Mutating a nanobody against the sulfur carrier protein ThiS

Target, ThiS from Burkholderiales: MKQITVNGEPRDVAEGTTLAQLVEALGQAPQALATAVNGEFIARDARATVHLAEGDAVFTFQPITGG

Starting nanobody (numbered sequentially, not by an antibody scheme): QVQLQESGGGLVQAGGSLRLSCAASGSSLSTYDTGWYRQAPGKEREFVAGIFWPGFTYYADSVKGRFTISRDNAKNTVYLQMNSLKPEDTAVYYCAVLREDTGDDDPFGVEYVDYWGQGTQVTVSS

Computed backbone of the complex, before any changes:
Amino acid sequence: MKQITVNGEPRDVAEGTTLAQLVEALGQAPQALATAVNGEFIARDARATVHLAEGDAVFTFQPITGG
Amino acid sequence: QVQLQESGGGLVQAGGSLRLSCAASGSSLSTYDTGWYRQAPGKEREFVAGIFWPGFTYYADSVKGRFTISRDNAKNTVYLQMNSLKPEDTAVYYCAVLREDTGDDDPFGVEYVDYWGQGTQVTVSS
């Protein structure tokens, strides 16, 4: 198990967990939110290639929707 | 509704550095996604670097590690620090703000830009 944070809250994830799997586990539609890891935006279609590491800071946020 | 004014362009030798500024008026940049784009002669305008409204950053592969985007909310200004410049970076650089959903499949796509600046020329000589 690795410990990460999601929006500042601690979370344990299994070894080999990707950002895509984390987003699915959060129970939100993947297209309903944007994500960043350690300050860098990660596009939705790149999430499956990002493997979460001990201490990663994951943030979710709403995309701009018309001003 | 938003006006953007770029500055800081110029002529620089390869390997050198420049810092571009984009001062905004009319609305706070903290409520927009803001990006830098560039257009070289004979080429289409392309994305360079962006900063999402909460402050997270995104870079084109060609500039990652060399350029840094940042925002100063007190000055309502976005910066592009360009290091290790190459002749291939020669272009007119534009600041832009995006009006809505940047499209997670095409972040900072030019079709999403709401307001453009007038552009500032960067020329990198060998």

Every structure here was predicted and every statement about binding was inferred from those models, with nothing measured.

Mutant 1. Trp53→Tyr was predicted to diminish binding greatly, so the starting design remained the parent sequence. In CDR2, Trp53 had hydrogen-bonded to the backbone of the target's Gln62 and rested against its Ile64. The mutant could not be placed reliably on ThiS. Tyrosine is also aromatic and can also donate a hydrogen bond, so the old contacts alone did not explain a loss this large.

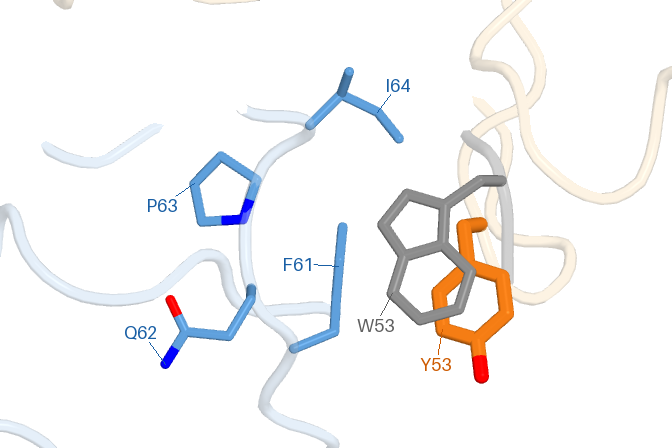
Trp53→Tyr overlaid on the parent's pose near ThiS Phe61, Gln62 and Ile64, with the old side chain gray, the new one orange and target residues blue. Throughout, dashed lines are the polar contacts of just the one model drawn; a bond that most other predictions lack is treated as absent in the text.

Mutant 2. Arg99→Gln left predicted binding about the same and was not kept. This CDR3 arginine had only grazed the target's tail, from Ile64 to Gly67, and the glutamine still brushed Ile64. With so little contact, the positive charge probably contributed little.

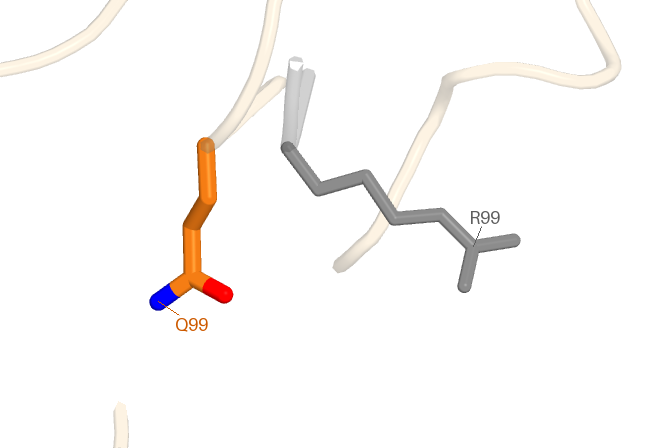
Arg99→Gln, with no target residue near enough to be drawn.

Mutant 3. Phe56→Asp was far inferior by the score and was dropped. The CDR2 phenylalanine had lain against Gly39 and three strand residues of ThiS: Ala36, Phe59 and Phe61. With aspartate, no dependable complex emerged. The likely reason was that a short, charged side chain could not cover this nonpolar patch and would have to shed water to sit there.

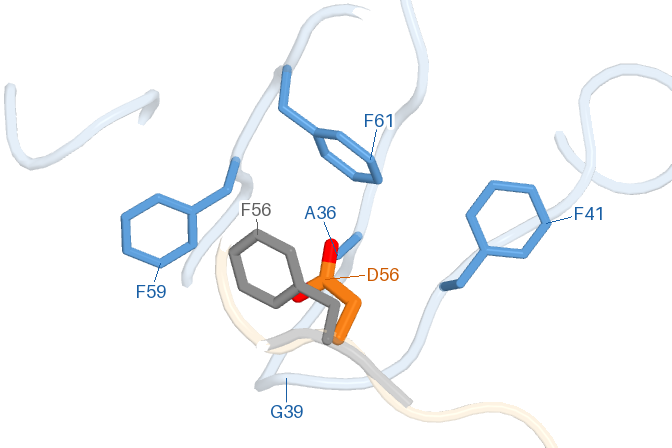
Phe56→Asp superimposed on the parent's pose, with target Ala36, Gly39, Phe41, Phe59 and Phe61.

Mutant 4. Glu100→Asp made no real difference to the score, and the parent sequence stayed. Glu100 in CDR3 had leaned on the target's Thr65 and Gly66. The shorter aspartate gave up Thr65 but kept Gly66 and hydrogen-bonded to its backbone, apparently an even trade.

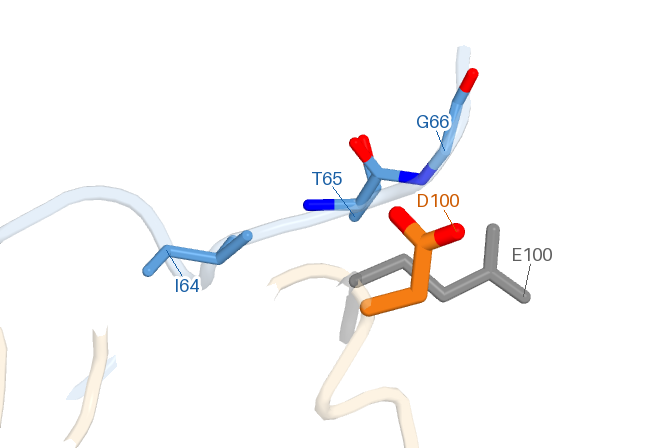
Glu100→Asp beside Ile64, Thr65 and Gly66 of ThiS.

Mutant 5. Pro54→Val was predicted to diminish binding and was set aside. The proline had sat against the target's Phe61, whereas the mutant's position on ThiS was uncertain. Valine is nonpolar and similar in size, which suggested that proline offered something more, perhaps by fixing the bend of CDR2.

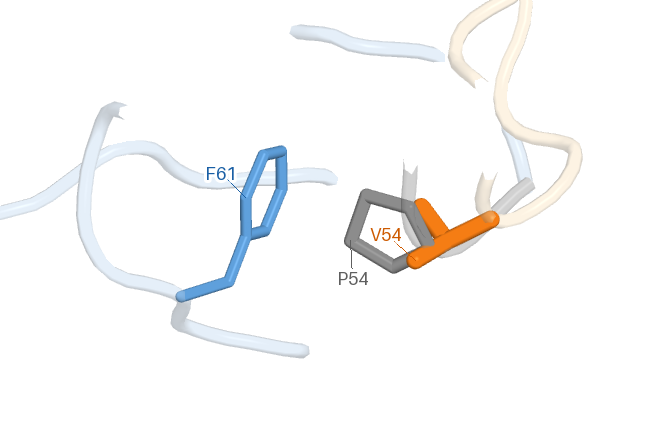
Pro54→Val next to the target's Phe61.

Mutant 6. Asp101→Glu with Gly103→Pro, both in CDR3, was predicted to boost binding and became the parent sequence. Glu101 preserved the backbone-to-backbone hydrogen bond with the target's Ile64 and added contact with Thr65. Position 103 made no consistent contact before or after, though proline may have stiffened the loop. Elsewhere, binder Thr57 gained a hydrogen bond to the backbone of target Gly39, and binder Glu100 reached Ile64. Two salt bridges disappeared, from binder Asp104 to target Arg47 and from binder Asp105 to target Arg44, so neither seemed essential. The credit could not be divided between the mutations.

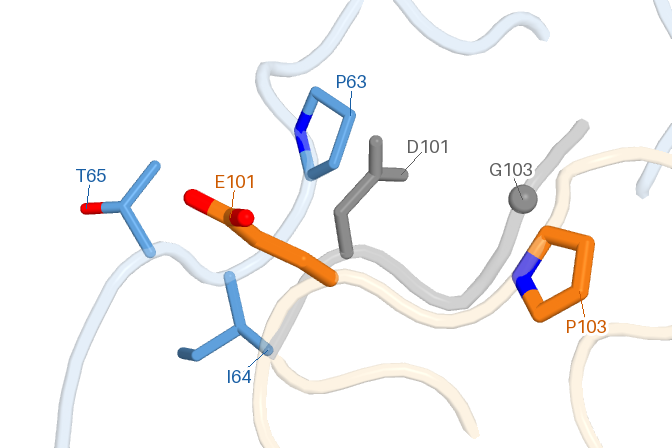
Asp101→Glu and Gly103→Pro, shown with target Pro63, Ile64 and Thr65.

Mutant 7. Trp53→Tyr, Thr57→Pro and Asp105→Asn together were far inferior by the score and were discarded. No trustworthy pose was found. Thr57 had paired its backbone with those of the target's Gly39 and Phe41, and proline, lacking an amide hydrogen, could have disrupted that pairing. Asn105 removed a negative charge near the target's Asp45, which should have been harmless or helpful. Since Tyr53 alone had already unsettled the starting design, the proline could not be singled out.

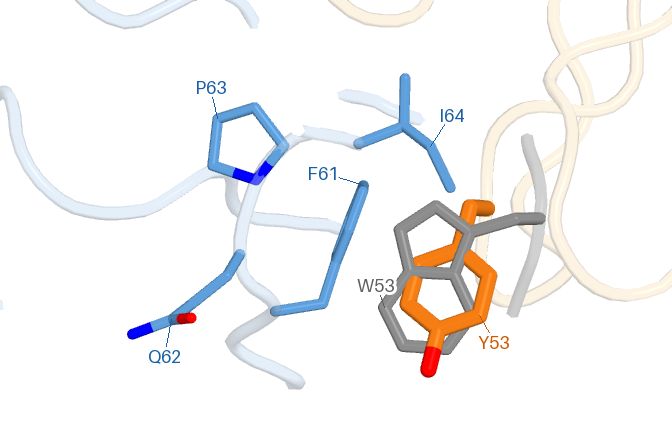
Trp53→Tyr laid onto the parent's pose, by ThiS Phe61, Gln62, Pro63 and Ile64.

Mutant 8. Combining Thr31→Leu, Phe52→Trp and Phe56→Leu sharply diminished predicted binding, and the parent sequence stood. Thr31 in CDR1 had hardly reached the target's Ile64, but Phe52 had fitted against its Phe41 and Phe61, and Phe56 had covered the patch around Phe59. The mutant had no well-defined binding position. Enlarging one ring while swapping the other for a smaller, branched group may have spoiled the fit despite keeping it hydrophobic.

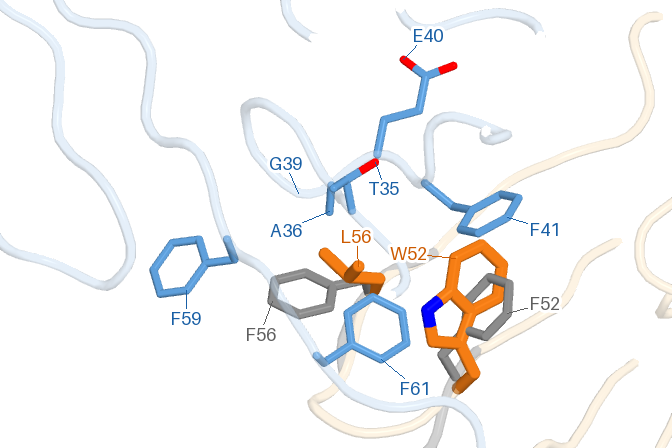
Phe56→Leu and Phe52→Trp overlaid on the parent's pose, with target residues including Ala36, Phe41, Phe59 and Phe61.

Mutant 9. Thr31→Val, Pro54→Asn and Pro107→Tyr were predicted to diminish binding severely and were not carried forward. Besides the peripheral Thr31, this replaced two prolines that had each touched a target ring, Pro54 at Phe61 and Pro107 of CDR3 at Phe41. The model could not settle on a complex. Altered loop shapes were a plausible cause, in line with mutant 5, although no mutation was isolated.

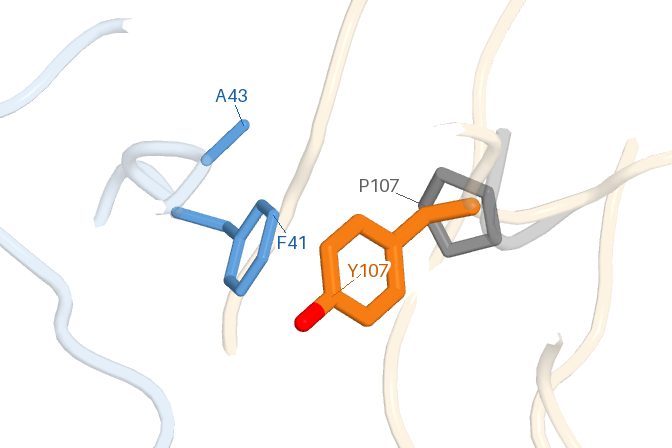
Pro107→Tyr near Phe41 and Ala43 of the target.

Mutant 10. Thr31→Ser plus Trp53→Tyr came out far inferior by the score and was rejected. Thr31 had made only a glancing contact with the target's Ile64, while Trp53 had engaged both Ile64 and the Gln62 backbone. The docking was unreliable, as in mutant 1, so the improved CDR3 and a smaller residue at 31 were evidently not enough to accommodate the tyrosine.

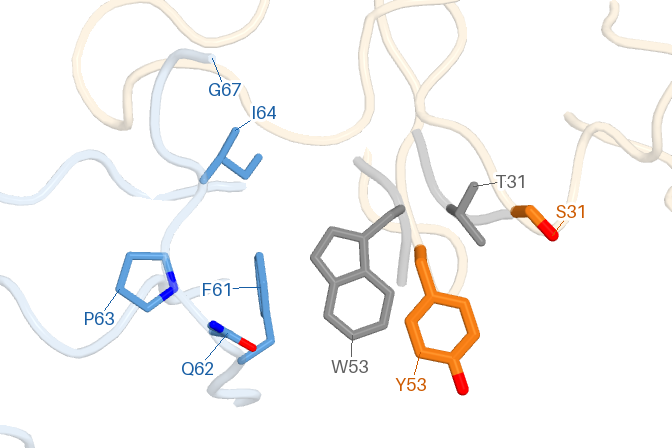
Trp53→Tyr and Thr31→Ser with ThiS Phe61, Gln62, Ile64 and Gly67.

Mutant 11. With Pro54→Met and Glu101→Asn, predicted binding diminished steeply, leaving the parent sequence unchanged. Pro54 had contacted the target's Phe61, and Glu101 its Ile64 backbone and Thr65, but the mutant yielded no credible pose. Asparagine could in principle make the same backbone bond, as aspartate had, so losing the proline looked the likelier cause, though that was not tested separately.

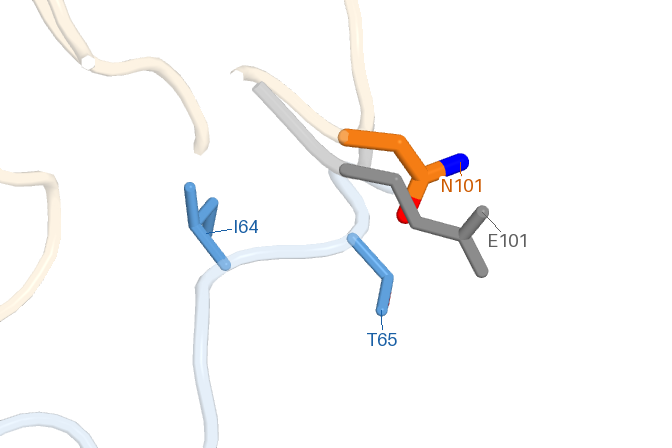
Glu101→Asn alongside the target's Ile64 and Thr65.

Mutant 12. The set Thr31→Arg, Phe52→Gly and Phe56→Leu was greatly inferior by the score and was abandoned. Glycine removed the whole side chain that had met the target's Phe41 and Phe61, leucine took away the neighbouring ring, and arginine put a bulky charge at the rim. No convincing complex formed in the model, probably because so much of the hydrophobic centre was gone.

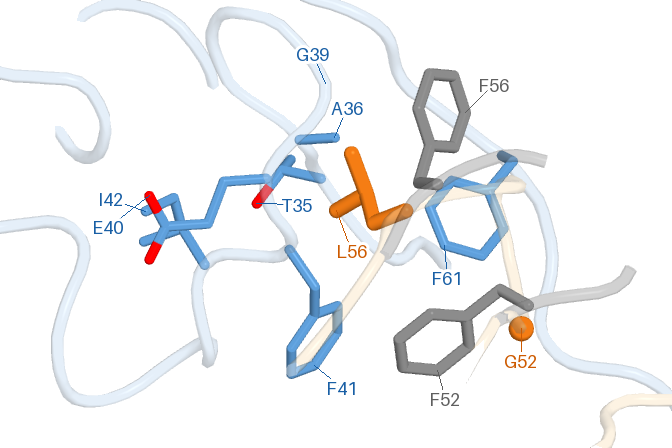
Phe56→Leu and Phe52→Gly superimposed on the parent's pose, with target residues including Ala36, Gly39, Phe41 and Phe61.

Mutant 13. Asp33→Asn, Trp53→Tyr and Glu100→Gly were together superior by the score, and this became the parent sequence. Tyr53 kept the tryptophan's hydrogen bond to the target's Gln62 backbone and its contact with Ile64, and it also reached Phe61. In CDR1, Asn33 lost the aspartate's faint touch on Ile64. Gly100 merely skimmed Thr65, where the glutamate had lain along Ile64 to Gly66 and bonded to the Gly66 backbone. Tyrosine had appeared in three much poorer mutants, so its effect evidently depended on context. Removing two negative charges or freeing CDR3 may have let it settle, but the contacts did not show which companion mattered.

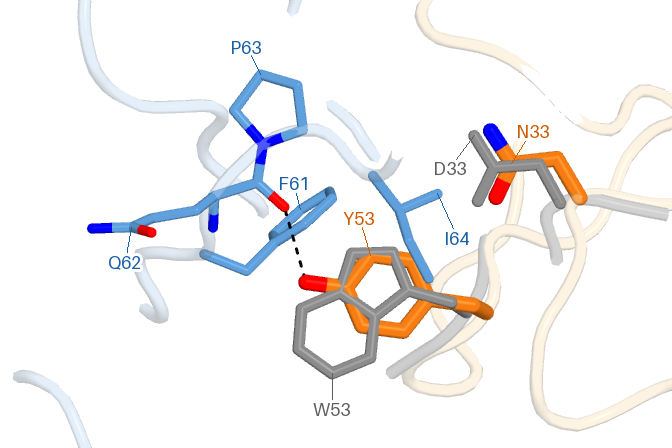
Trp53→Tyr and Asp33→Asn by ThiS Phe61, Gln62, Pro63 and Ile64.

Mutant 14. Phe52→Tyr, Tyr58→Gly and Asp104→Ser were predicted to diminish binding heavily and were not adopted. Phe52 and Tyr58 of CDR2 had both pressed on the target's Phe41, while Asp104 had lain against Ala43 and Arg44 and hydrogen-bonded to the Arg44 backbone. The mutant's pose was indeterminate. The added hydroxyl in a nonpolar spot, the missing ring or the missing carboxylate could each have been responsible.

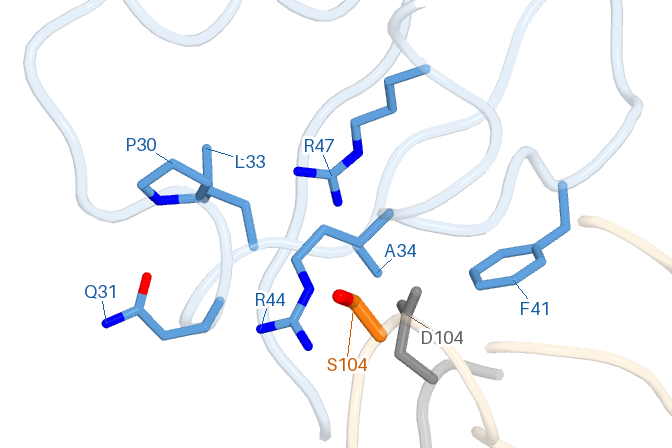
Asp104→Ser among target residues including Ala34, Phe41, Arg44 and Arg47.

Mutant 15. By the score, Thr31→Ser with Thr57→Val and Asp105→Ser was far inferior, so the parent sequence was retained. Thr31 by then had no regular contact, and Asp105 sat near the like-charged Asp45 of ThiS. Valine matched the shape of Thr57 but lacked the hydroxyl for its additional hydrogen bond to the target's Gly39 backbone. That might explain why no reliable pose was found, although the other mutations could have acted indirectly.

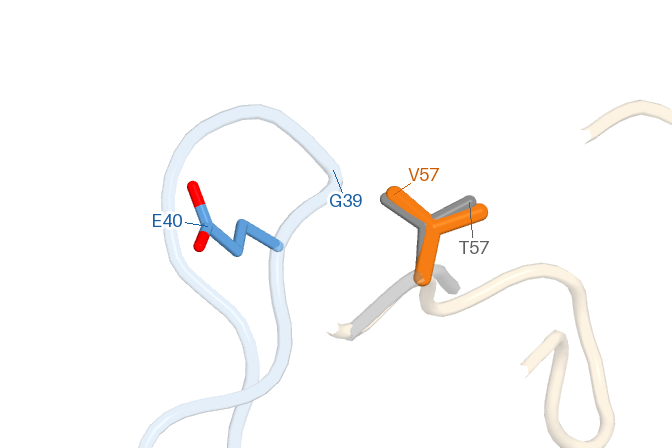
Thr57→Val laid onto the parent's pose beside target Gly39 and Glu40.

Mutant 16. Arg99→Thr was predicted to boost binding and gave a new parent sequence. The arginine had just brushed the target's Thr65, and the threonine just brushed Ile64, so direct contacts did not account for the gain. Since glutamine had changed little in the starting design, losing the charge seemed an incomplete explanation. A short, β-branched residue may have better supported the shape of this version of CDR3.

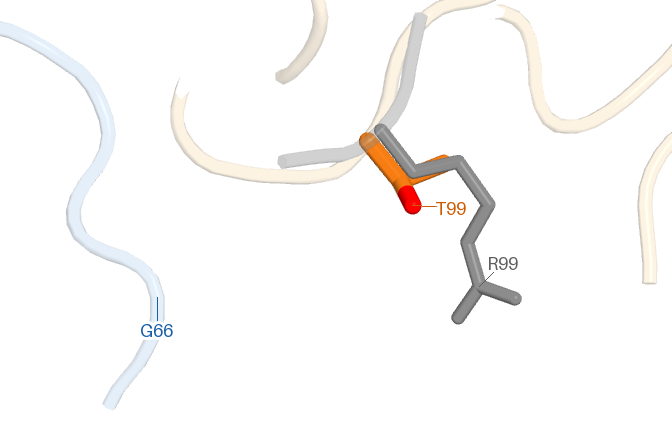
Arg99→Thr near Gly66 of ThiS.

Mutant 17. Tyr53→Ile paired with Pro54→Asp drastically diminished predicted binding and was not kept. Isoleucine could supply neither the flat ring that had met the target's Phe61 and Ile64 nor a side-chain hydrogen bond to Gln62. Aspartate put a charge where proline had touched Phe61. Either change could have left the mutant, as it was, without a secure pose.

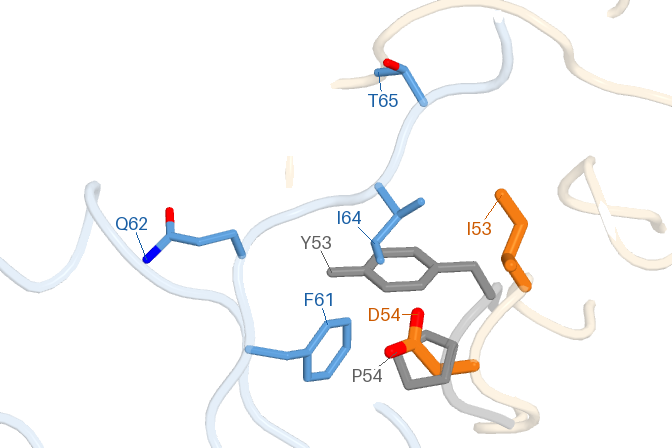
Tyr53→Ile and Pro54→Asp with target Phe61, Gln62, Ile64 and Thr65.

Mutant 18. Pro54→Trp and Asp104→Glu proved far inferior by the score, and the parent sequence held. Tryptophan replaced the compact ring against the target's Phe61, and glutamate lengthened the side chain that had bonded to the backbone of Arg44, in a short helix. The complex could not be modelled with confidence. Crowding, a changed CDR2 bend or a misplaced carboxylate were all possible reasons.

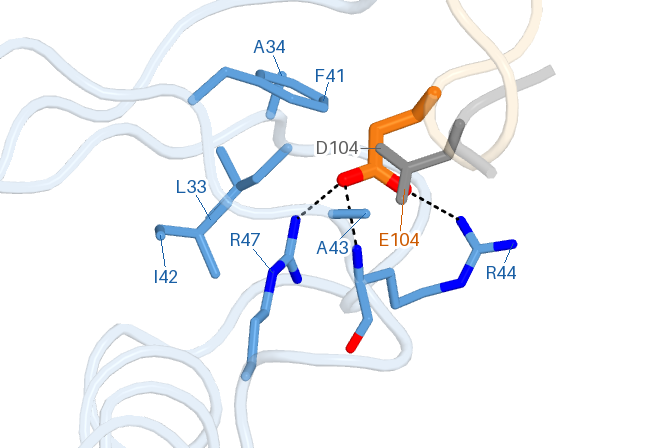
Asp104→Glu near ThiS residues including Phe41, Ala43, Arg44 and Arg47.

The best design overall was mutant 16, which carried Asp33→Asn, Trp53→Tyr, Arg99→Thr, Glu100→Gly, Asp101→Glu and Gly103→Pro. It was far superior to the start by the score, and its interface was predicted with confidence.

Final sequence: QVQLQESGGGLVQAGGSLRLSCAASGSSLSTYNTGWYRQAPGKEREFVAGIFYPGFTYYADSVKGRFTISRDNAKNTVYLQMNSLKPEDTAVYYCAVLTGETPDDDPFGVEYVDYWGQGTQVTVSS

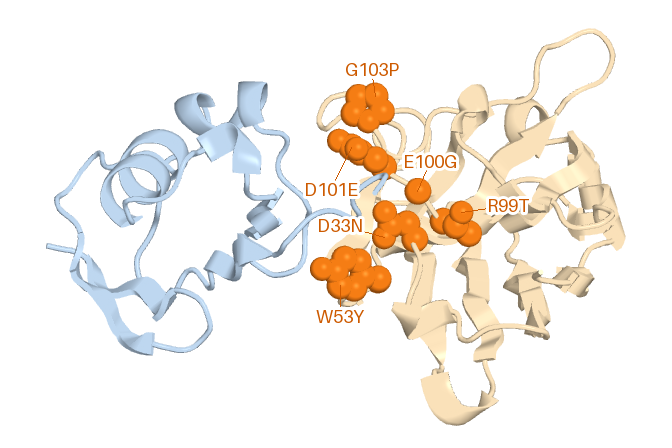
The whole final complex, with ThiS pale blue, the nanobody pale orange and the side chains that differ from the start as orange spheres.

For this target, the predictions favored a CDR2 that covered the nonpolar surface around ThiS Phe41, Phe59 and Phe61. On the binder, that meant phenylalanines at 52 and 56, a proline at 54 and an aromatic hydrogen-bond donor at 53, where tyrosine was favored only alongside Asn33 and Gly100. Thr57 paired with the target's backbone at Gly39 and Phe41, Tyr58 and Pro107 flanked Phe41, and framework Lys64 formed a salt bridge with the target's Glu40. Support was most direct for Phe56 and Pro54, each of which was changed alone, while the case for Phe52, Thr57, Tyr58, Asp104 and Pro107 rested on contacts and combined mutations.

CDR3 offered more room for change. The predictions favored a small threonine at 99 and, within combinations, glycine at 100, proline at 103 and a glutamate at 101, which ended up against the target's Thr65 and bonded to its Gly66 backbone. Asp104 held the backbone of target Arg44, but the salt bridges to Arg44 and Arg47 appeared dispensable. Binder Asp105 remained close to target Asp45, and whether relieving that repulsion would help was never isolated.

The predictions argued against putting charge on the hydrophobic patch, replacing Pro54, reshaping several central aromatics at once or blocking the backbone pairing at 57. They also cautioned against assuming that a conservative swap would behave the same way in every parent sequence.